A tryptophan in a surface loop was the most distinctive feature of the site studied here, on a bacterial DUF503 domain-containing protein. It is one of only two tryptophans in the chain; the other lies in a nearby helix. The binder was a minibinder of 87 residues, modelled as a bundle of four helices. No measured affinities support the comparisons below: the structures and the binding outcomes alike were computed.

Target sequence: MLVVAVARLAFSLTAVSLKDKRRVARALIDRTRRRFPVAVAEIEENDNHAALVLGCSVVSNDAQHAMSMLDHVVSFMENTYLAPMILREREILHFGPLADGFWDAEDPDPESWEEVAASCDPVSED

Starting binder sequence: GEDAFARAFRRLLRGGDAEALSALALLYAVIIRAGRRIARETGERLSTRDLFRLAVIAYERGLNTDQAPEFVRRVMRRRRRRRRRRR

Predicted structure:
């Protein structure tokens, strides 16, 4: 059974610019990725220099192990003292064998979603 | 039509790539939150299943967490236009 633990972590910043915020965010993200096999990214408040909201995810086949790893990541981030953490929310997602019918789309035209995805990033053509 | 979504997801699971699955899961969490926000603003929502399908599509297209909320918003906007025009 596949388990994913996800955290939403909010930090209060004294940064006076987005440049200063990004320096703090990069430090937290890079140090965390160096120590833990986890995905980490800024996910909210991207244009607000006074707040930093990070998302973090941990994959495992054991929910207890996933939550334990996530708790270590949170503790690690707090112990950097780069910014005070003011909020943490956690959620466990279970991706076991999916029930029959999960793969059936409920929207009648799901293929149009790929067209929308292609339009969201003006990435240069290869 | 074969279900391209199911094929892509099974490929990720078979690969056992923890980094890819973690990135997909993070993208999914962001997409769920965006979908909930749009539902509060507009009254229109996608199911959890469809939000997960959007996460897989976003991952396959290389969208990052910054781009995911706008992706969901555009999907919801296109869906609304089609429902108004269908006959």
């Amino acid at each position: 059974m596949l388990v994913v633990a996800v955290a939403r972590l909010a930090f209060s910043l004294t940064a006076v610019s987005l440049k200063d915020k990004r320096r703090v965010a990069r430090a937290l993200i890079d140090r965390t990725r160096r120590r833990f096999p986890v995905a980490v990214a800024e996910i909210e408040e991207n244009d607000n220099h006074a707040a930093l909201v990070l998302g973090c995810s941990v994959v495992s086949n054991d929910a207890q192990h996933a939550m334990s790893m996530l708790d270590h990541v949170v503790s690690f981030m707090e112990n950097t003292y780069l910014a005070p953490m003011i909020l943490r929310e956690r959620e466990i997602l279970h991706f076991g064998p999916l029930a029959d019918g999960f793969w059936d789309a409920e929207d009648p035209d799901p293929e149009s979603w790929e067209e929308v995805a292609a339009s969201c990033d003006p990435v240069s053509e290869d | 039509g074969e279900d391209a979504f199911a094929r892509a997801f099974r490929r990720l699971l078979r690969g056992g790539d923890a980094e890819a699955l973690s990135a997909l899961a993070l993208l999914y969490a962001v997409i769920i939150r965006a979908g909930r926000r749009i539902a509060r603003e507009t009254g229109e929502r996608l199911s959890t299943r469809d939000l997960f399908r959007l996460a897989v599509i976003a991952y396959e297209r290389g969208l990052n967490t910054d781009q995911a909320p706008e992706f969901v918003r555009r999907v919801m906007r296109r869906r609304r236009r089609r429902r108004r025009r269908r006959r």

The loop tryptophan is Trp103 of the target and the helical one is Trp113. Near Trp103 lie the target's Phe95 and Leu98. Beside them run strands that carry small and aliphatic residues, among them Ala39, Val40 and Leu93, as well as charged ones such as Arg8, Glu89 and Glu91. The starting binder could not be placed on this surface with any certainty, so it served as the first baseline without a dependable set of contacts.

The first variant carried A25G + Y28W, both in helix 2 of the binder. What Ala25 and Tyr28 had touched could not be said, for want of a reliable pose. The variant was a better predicted binder and became the baseline. Trp28 now lay against the target's Leu93, while Gly25 made only slight contact with Val4, Val6 and Leu93. The broad nonpolar face of tryptophan may have helped, although the two replacements were not separated.

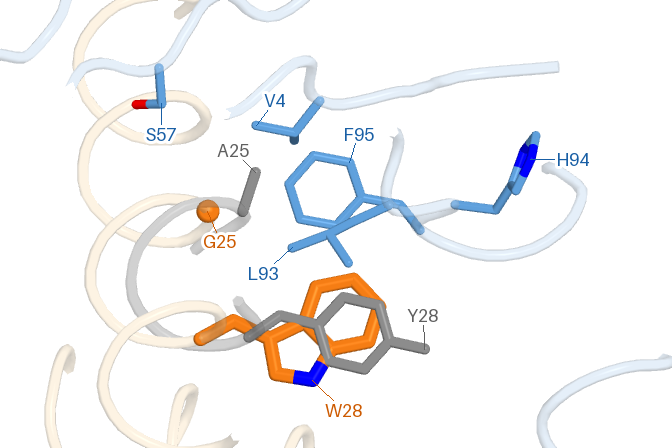
Close-up of Y28W and A25G near the target's Val4, Leu93 and Phe95, with the old side chains in gray, the new ones in orange and the target's residues in blue. The close-ups each come from a single predicted structure, whose polar contacts are dashed; the discussion ignores those that don't recur across predictions.

The next variant carried T65P, at the start of helix 4. Thr65 had hydrogen-bonded through its side chain to the backbone of the target's Glu42 and packed on Ile43. Predicted affinity increased, and Pro65 was carried forward. It packed on the target's Ala41, while the binder's Asp66 gained contact with Ile43 and Asn46 and its Arg61 lost Ala117. Since a hydrogen bond had been given up, the gain may owe something to proline's rigidity, which is well suited to the first turn of a helix.

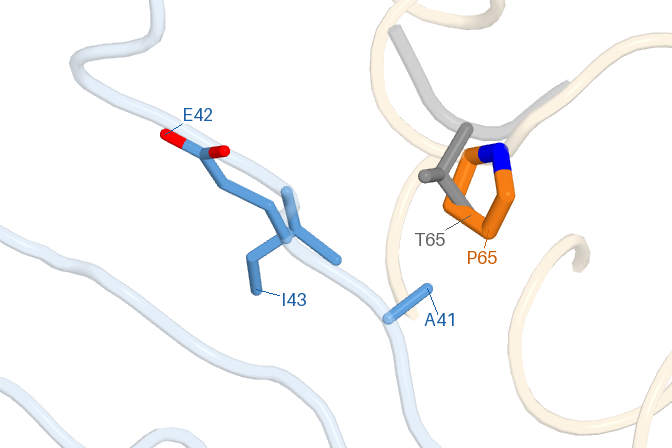
Close-up of T65P with the target's Ala41, Glu42 and Ile43.

S22A + R74K followed, in helices 2 and 4. Ser22 had made a backbone hydrogen bond to the target's Ser57, and Arg74 had packed on Glu125. This variant scored above the baseline and replaced it. Ala22 kept the backbone bond and added packing on the target's Ala39; Lys74 reached Val116 and Cys120 and hydrogen-bonded to Ser119. Elsewhere, the binder's Arg49 gained a hydrogen bond to the backbone of Asp104, but its Asp50 lost one to Trp113. A small nonpolar side chain plausibly suited the space beside Ala39, though the share of each replacement is unknown.

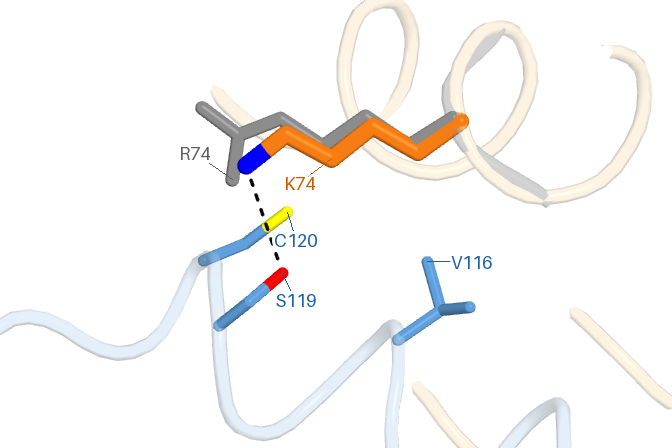
Close-up of R74K, the old binder laid onto the new pose, with the target's Val116, Ser119 and Cys120.

A22I + R33K changed two positions in helix 2. Ala22 packed on the target's Ala39 and held the backbone bond to Ser57; Arg33 lay against Arg8, a like charge, and formed salt bridges with Glu44 and Glu89. The variant was strongly disfavored by the calculation, and the baseline stood. No dependable pose remained from which to read new contacts. The bulk of isoleucine may have crowded the site near Ala39, but a contribution from R33K could not be excluded.

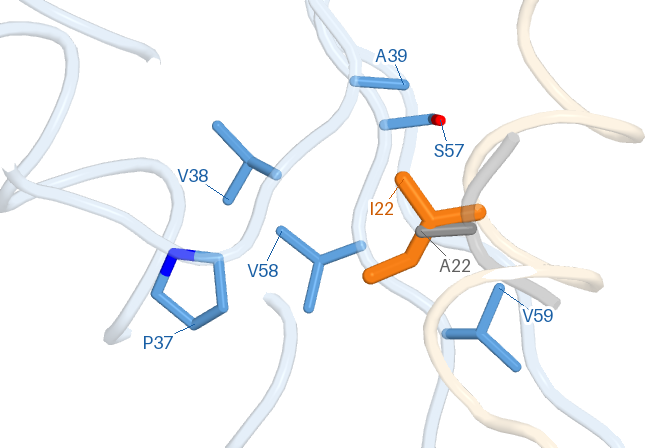
Close-up of A22I with the target's Val38, Ala39 and Ser57.

In F9L + I32H, one replacement fell in helix 1 and the other in helix 2. Phe9 had packed on the target's Phe95 and Trp103, and Ile32 on Leu93. Predicted affinity decreased greatly, so neither was retained. Again the binder lost its well-defined placement. Histidine's polarity was a poor match for Leu93 and is one possible cause, but the pair was not tested apart.

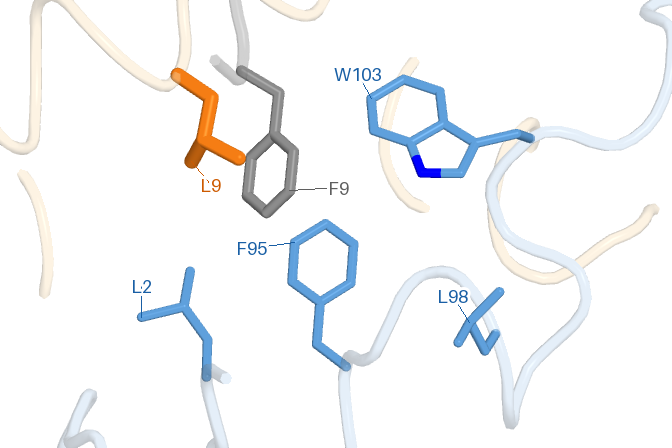
Close-up of F9L with the target's Phe95, Leu98 and Trp103.

F52Y + L54F altered helix 3. Phe52 had packed on the target's Phe95, Leu98 and Trp103, and Leu54 on Trp113. The variant was a much poorer predicted binder, and the baseline was unchanged. Tyr52 kept Leu98 and Trp103 but not Phe95, and Phe54 kept Trp113. The whole pose shifted: the binder's Phe5 left Pro110, while its Arg53 gained a salt bridge with Asp107. The added size of both side chains may have forced the shift, yet the contacts alone did not account for so large a fall.

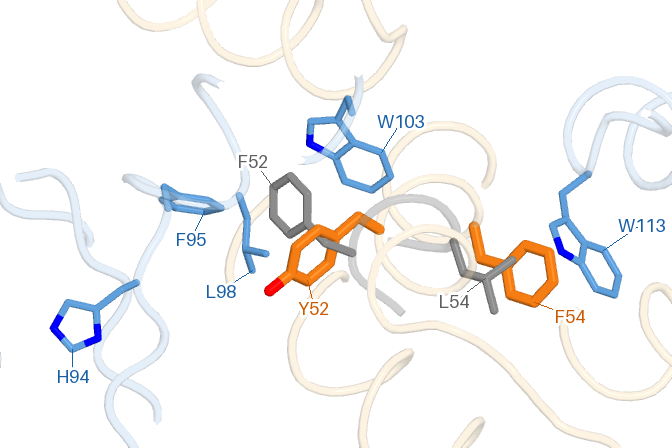
Close-up of F52Y and L54F with the target's Phe95, Leu98, Trp103 and Trp113.

D66Q + F71L came next, both in helix 4. Asp66 packed on the target's Ile43 and Asn46 and hydrogen-bonded to Asn46; Phe71 packed on Val116 and Ala117. The calculation scored the variant level with the baseline, which was kept. Gln66 preserved every contact of Asp66, and Leu71 preserved those of Phe71 while adding Cys120. The binder's Arg49, however, lost hydrogen bonds to the backbone of Phe102 and Asp104. Each replacement conserved the broad character of its side chain, polar or nonpolar, which may explain the small effect.

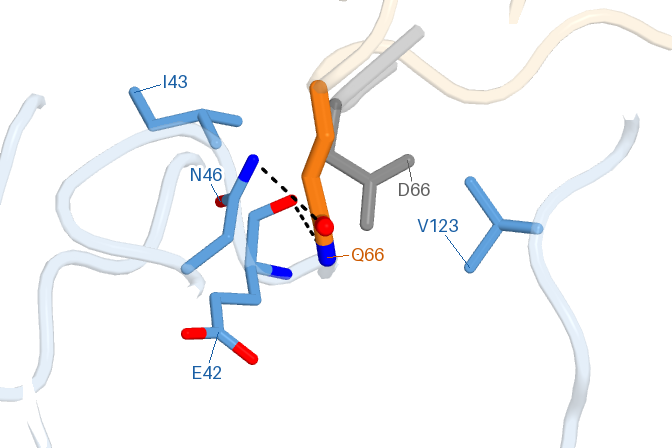
Close-up of D66Q with the target's Glu42, Ile43 and Asn46.

F9K was examined alone. Phe9 packed on the target's Phe95 and Trp103. Predicted affinity was essentially unchanged, and Phe9 stayed in the baseline. Lys9 still packed on Trp103 but no longer on Phe95; the binder's Phe5 also lost Pro110, and its Arg49 lost a salt bridge with Glu106. The long hydrocarbon part of lysine may have covered enough of Trp103 to compensate.

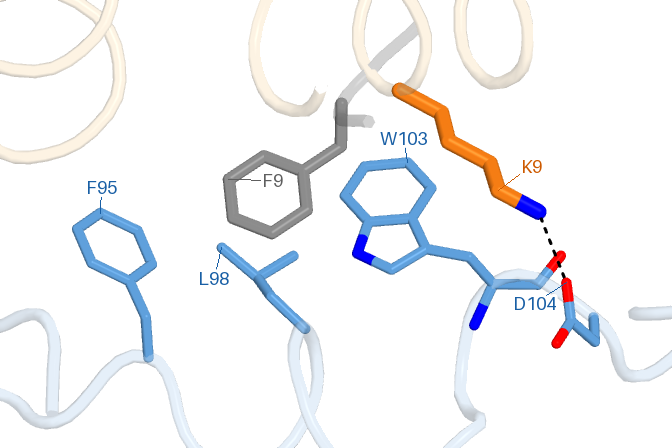
Close-up of F9K with the target's Phe95, Leu98 and Trp103.

R61P was likewise a single replacement, in helix 3, where Arg61 packed on the target's Ala117 and Ala118. It was heavily disfavored by the calculation and was not carried forward. The placement of the binder became uncertain. Proline tends to disrupt a helix when it falls within one, and that is the likeliest reason.

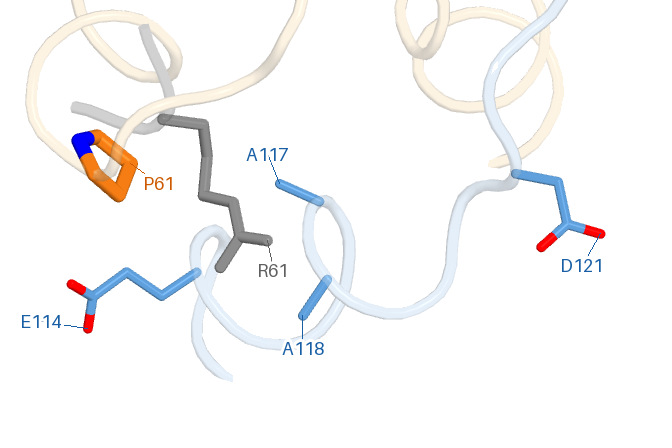
Close-up of R61P with the target's Glu114, Ala117 and Ala118.

D50Q also stood alone in helix 3. Asp50 packed on the target's Trp113 but sat close to Asp107, a like charge. The variant matched the baseline in predicted affinity and did not displace it. Gln50 made no lasting contact with the target, and the binder's Arg49 lost its bonds to Asp104 and Glu106. Relief from the repulsion of Asp107 may have offset these losses.

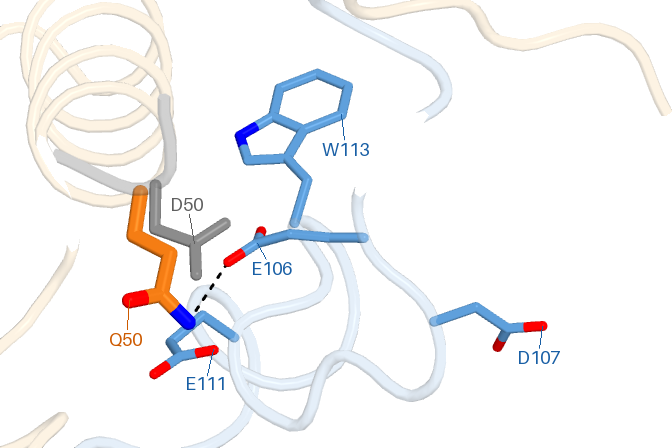
Close-up of D50Q with the target's Asp107 and Trp113.

G1T + L21V joined a change at the binder's first residue to one in helix 2. Gly1 only grazed the target's Asp104, and Leu21 packed on Val59. This variant was a poorer predicted binder, and the baseline remained. Thr1 and Val21 touched the same target residues as before, so the listed contacts did not explain the decline. Valine's smaller size may have left Val59 less well covered, but this was not isolated.

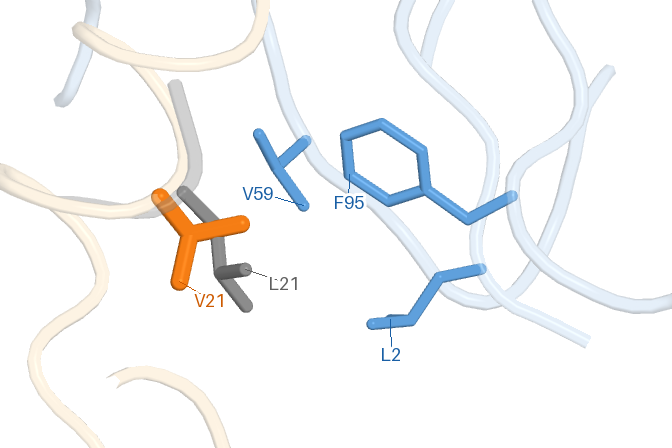
Close-up of L21V with the target's Leu2, Val59 and Phe95.

R33I + R61V removed two arginines. Arg33 packed on the target's Arg8 and bridged Glu44 and Glu89; Arg61 packed on Ala117 and Ala118. The variant scored far below the baseline, which again stood. No trustworthy pose survived. Isoleucine cannot form salt bridges, so Glu44 and Glu89 probably lost their charged partner, though R61V may have contributed.

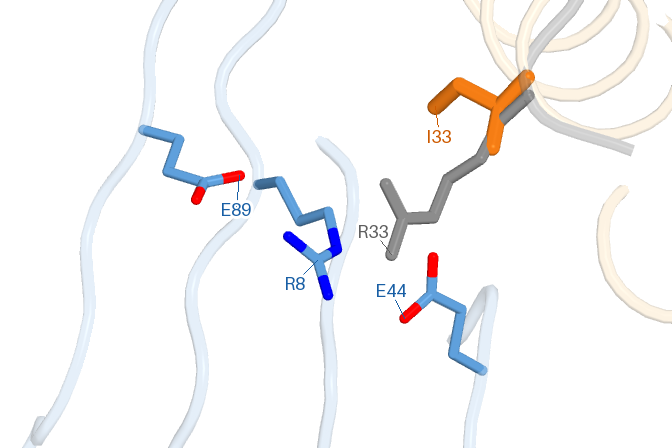
Close-up of R33I with the target's Arg8, Glu44 and Glu89.

L26H was a lone change in helix 2, where Leu26 packed on the target's Ala39, Val40 and Gly55. Predicted affinity decreased severely, and Leu26 was kept. The binder no longer settled into a clear pose. A polar ring was probably ill suited to this largely nonpolar patch.

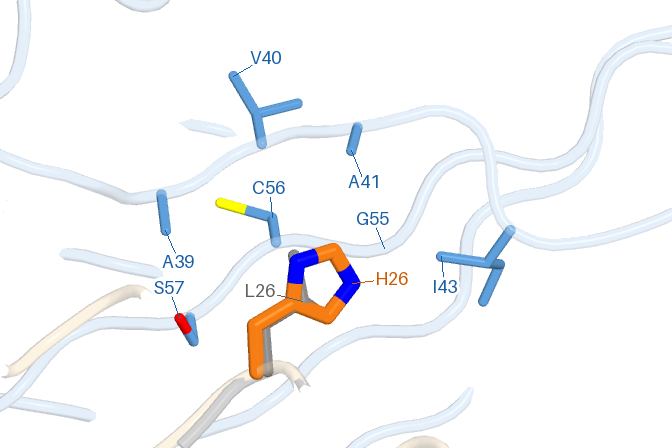
Close-up of L26H, the variant laid onto the earlier design's pose, with the target's Ala39, Val40 and Gly55.

L26Y placed a different ring at the same position, against the same three target residues. It too was a far poorer predicted binder and left the baseline as it was. Here as well, the pose could not be trusted. Tyrosine is larger than leucine and carries a polar hydroxyl, and either property may have counted against it.

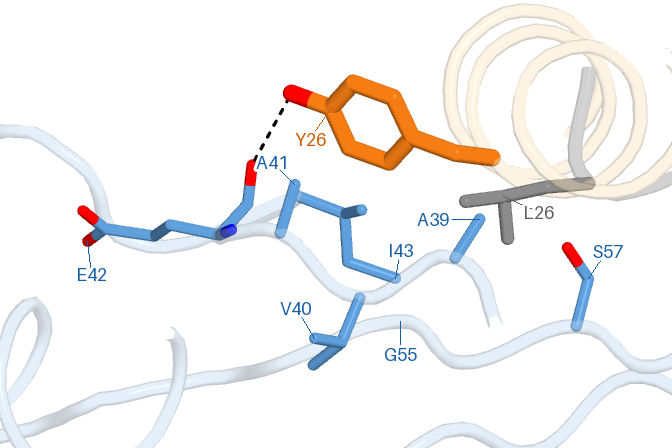
Close-up of L26Y with the target's Ala39, Val40 and Gly55.

F9Q + A22T returned to two positions already described. Phe9 packed on the target's Phe95 and Trp103; Ala22 packed on Ala39 and kept its backbone bond to Ser57. The pair was strongly disfavored by the calculation and was set aside, with no reliable contacts to report. Since lysine had been tolerated at position 9, the extra bulk of threonine beside Ala39 was the more likely fault, but this remained unproven.

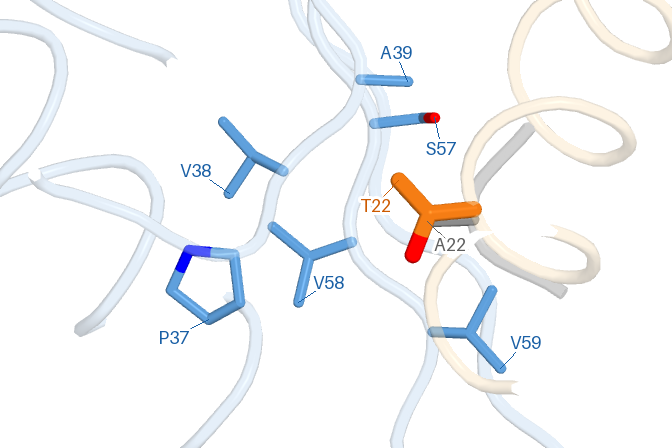
Close-up of A22T with the target's Val38, Ala39 and Ser57.

F5Y + E19R changed helices 1 and 2. Phe5 packed on the target's Trp103 and Pro110, whereas Glu19 had no lasting contact. The variant was a better predicted binder and became the new baseline. Tyr5 now packed on and hydrogen-bonded to the target's Glu114. The side chain of Arg19 hydrogen-bonded to the backbone of Arg33 and Phe36 and packed on Pro37. Two new polar interactions plausibly outweighed the loss of Arg49's bond to Asp104 and of Ile57's contact with Glu114, although the replacements were not separated.

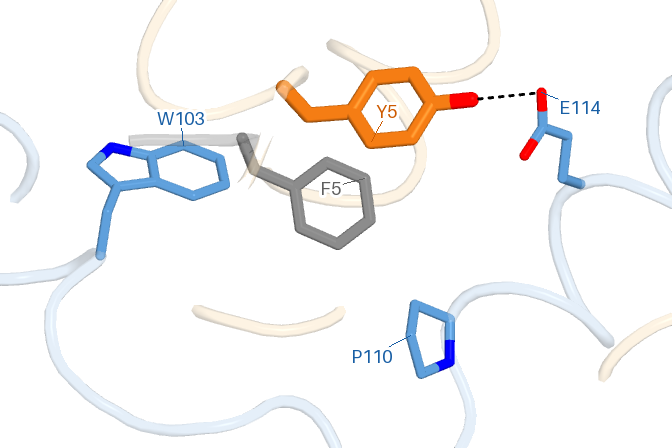
Close-up of F5Y with the target's Trp103, Pro110 and Glu114.

This last variant was the best overall, and by a large margin over the starting binder in predicted affinity. It carried F5Y, E19R, S22A, A25G, Y28W, T65P and R74K, and its modelled pose was confident.

Final binder sequence: GEDAYARAFRRLLRGGDARALAALGLLWAVIIRAGRRIARETGERLSTRDLFRLAVIAYERGLNPDQAPEFVRKVMRRRRRRRRRRR

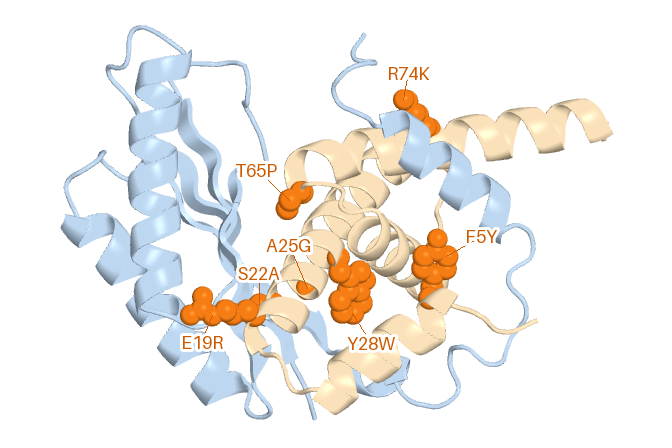
The whole final complex, with the target in pale blue, the binder in pale orange and the side chains that differ from the start as orange spheres.

Taken together, the predictions favored a binder that filled the nonpolar surface around the target's Phe95, Leu98 and Trp103 with large side chains, as Trp28, Phe9 and Phe52 did. Position 9 also accepted lysine. Along the strands, they favored leucine at position 26, against Ala39, Val40 and Gly55; histidine and tyrosine both failed there as single replacements. Position 22 appeared to need a small side chain, since alanine was favored and both variants with bulkier ones fared badly, though always in company with another change.

Charge mattered at the edges. Arg33 faced Glu44 and Glu89, and Arg36 faced Glu91; keeping arginine at 33 seemed prudent, although its replacements were never tested alone. On the helix from Ser112 to Cys120, the final model combined nonpolar contacts from Leu54, Ile57, Phe71 and Val75 with polar ones from Tyr5 and Lys74. Proline was favored at position 65, where helix 4 begins, but strongly disfavored at position 61 in helix 3. For this target, then, the predictions favored broad nonpolar cover near Trp103, compact side chains beside Ala39 and positive charge opposite the glutamates, and they advised against polar rings at position 26 and proline at position 61.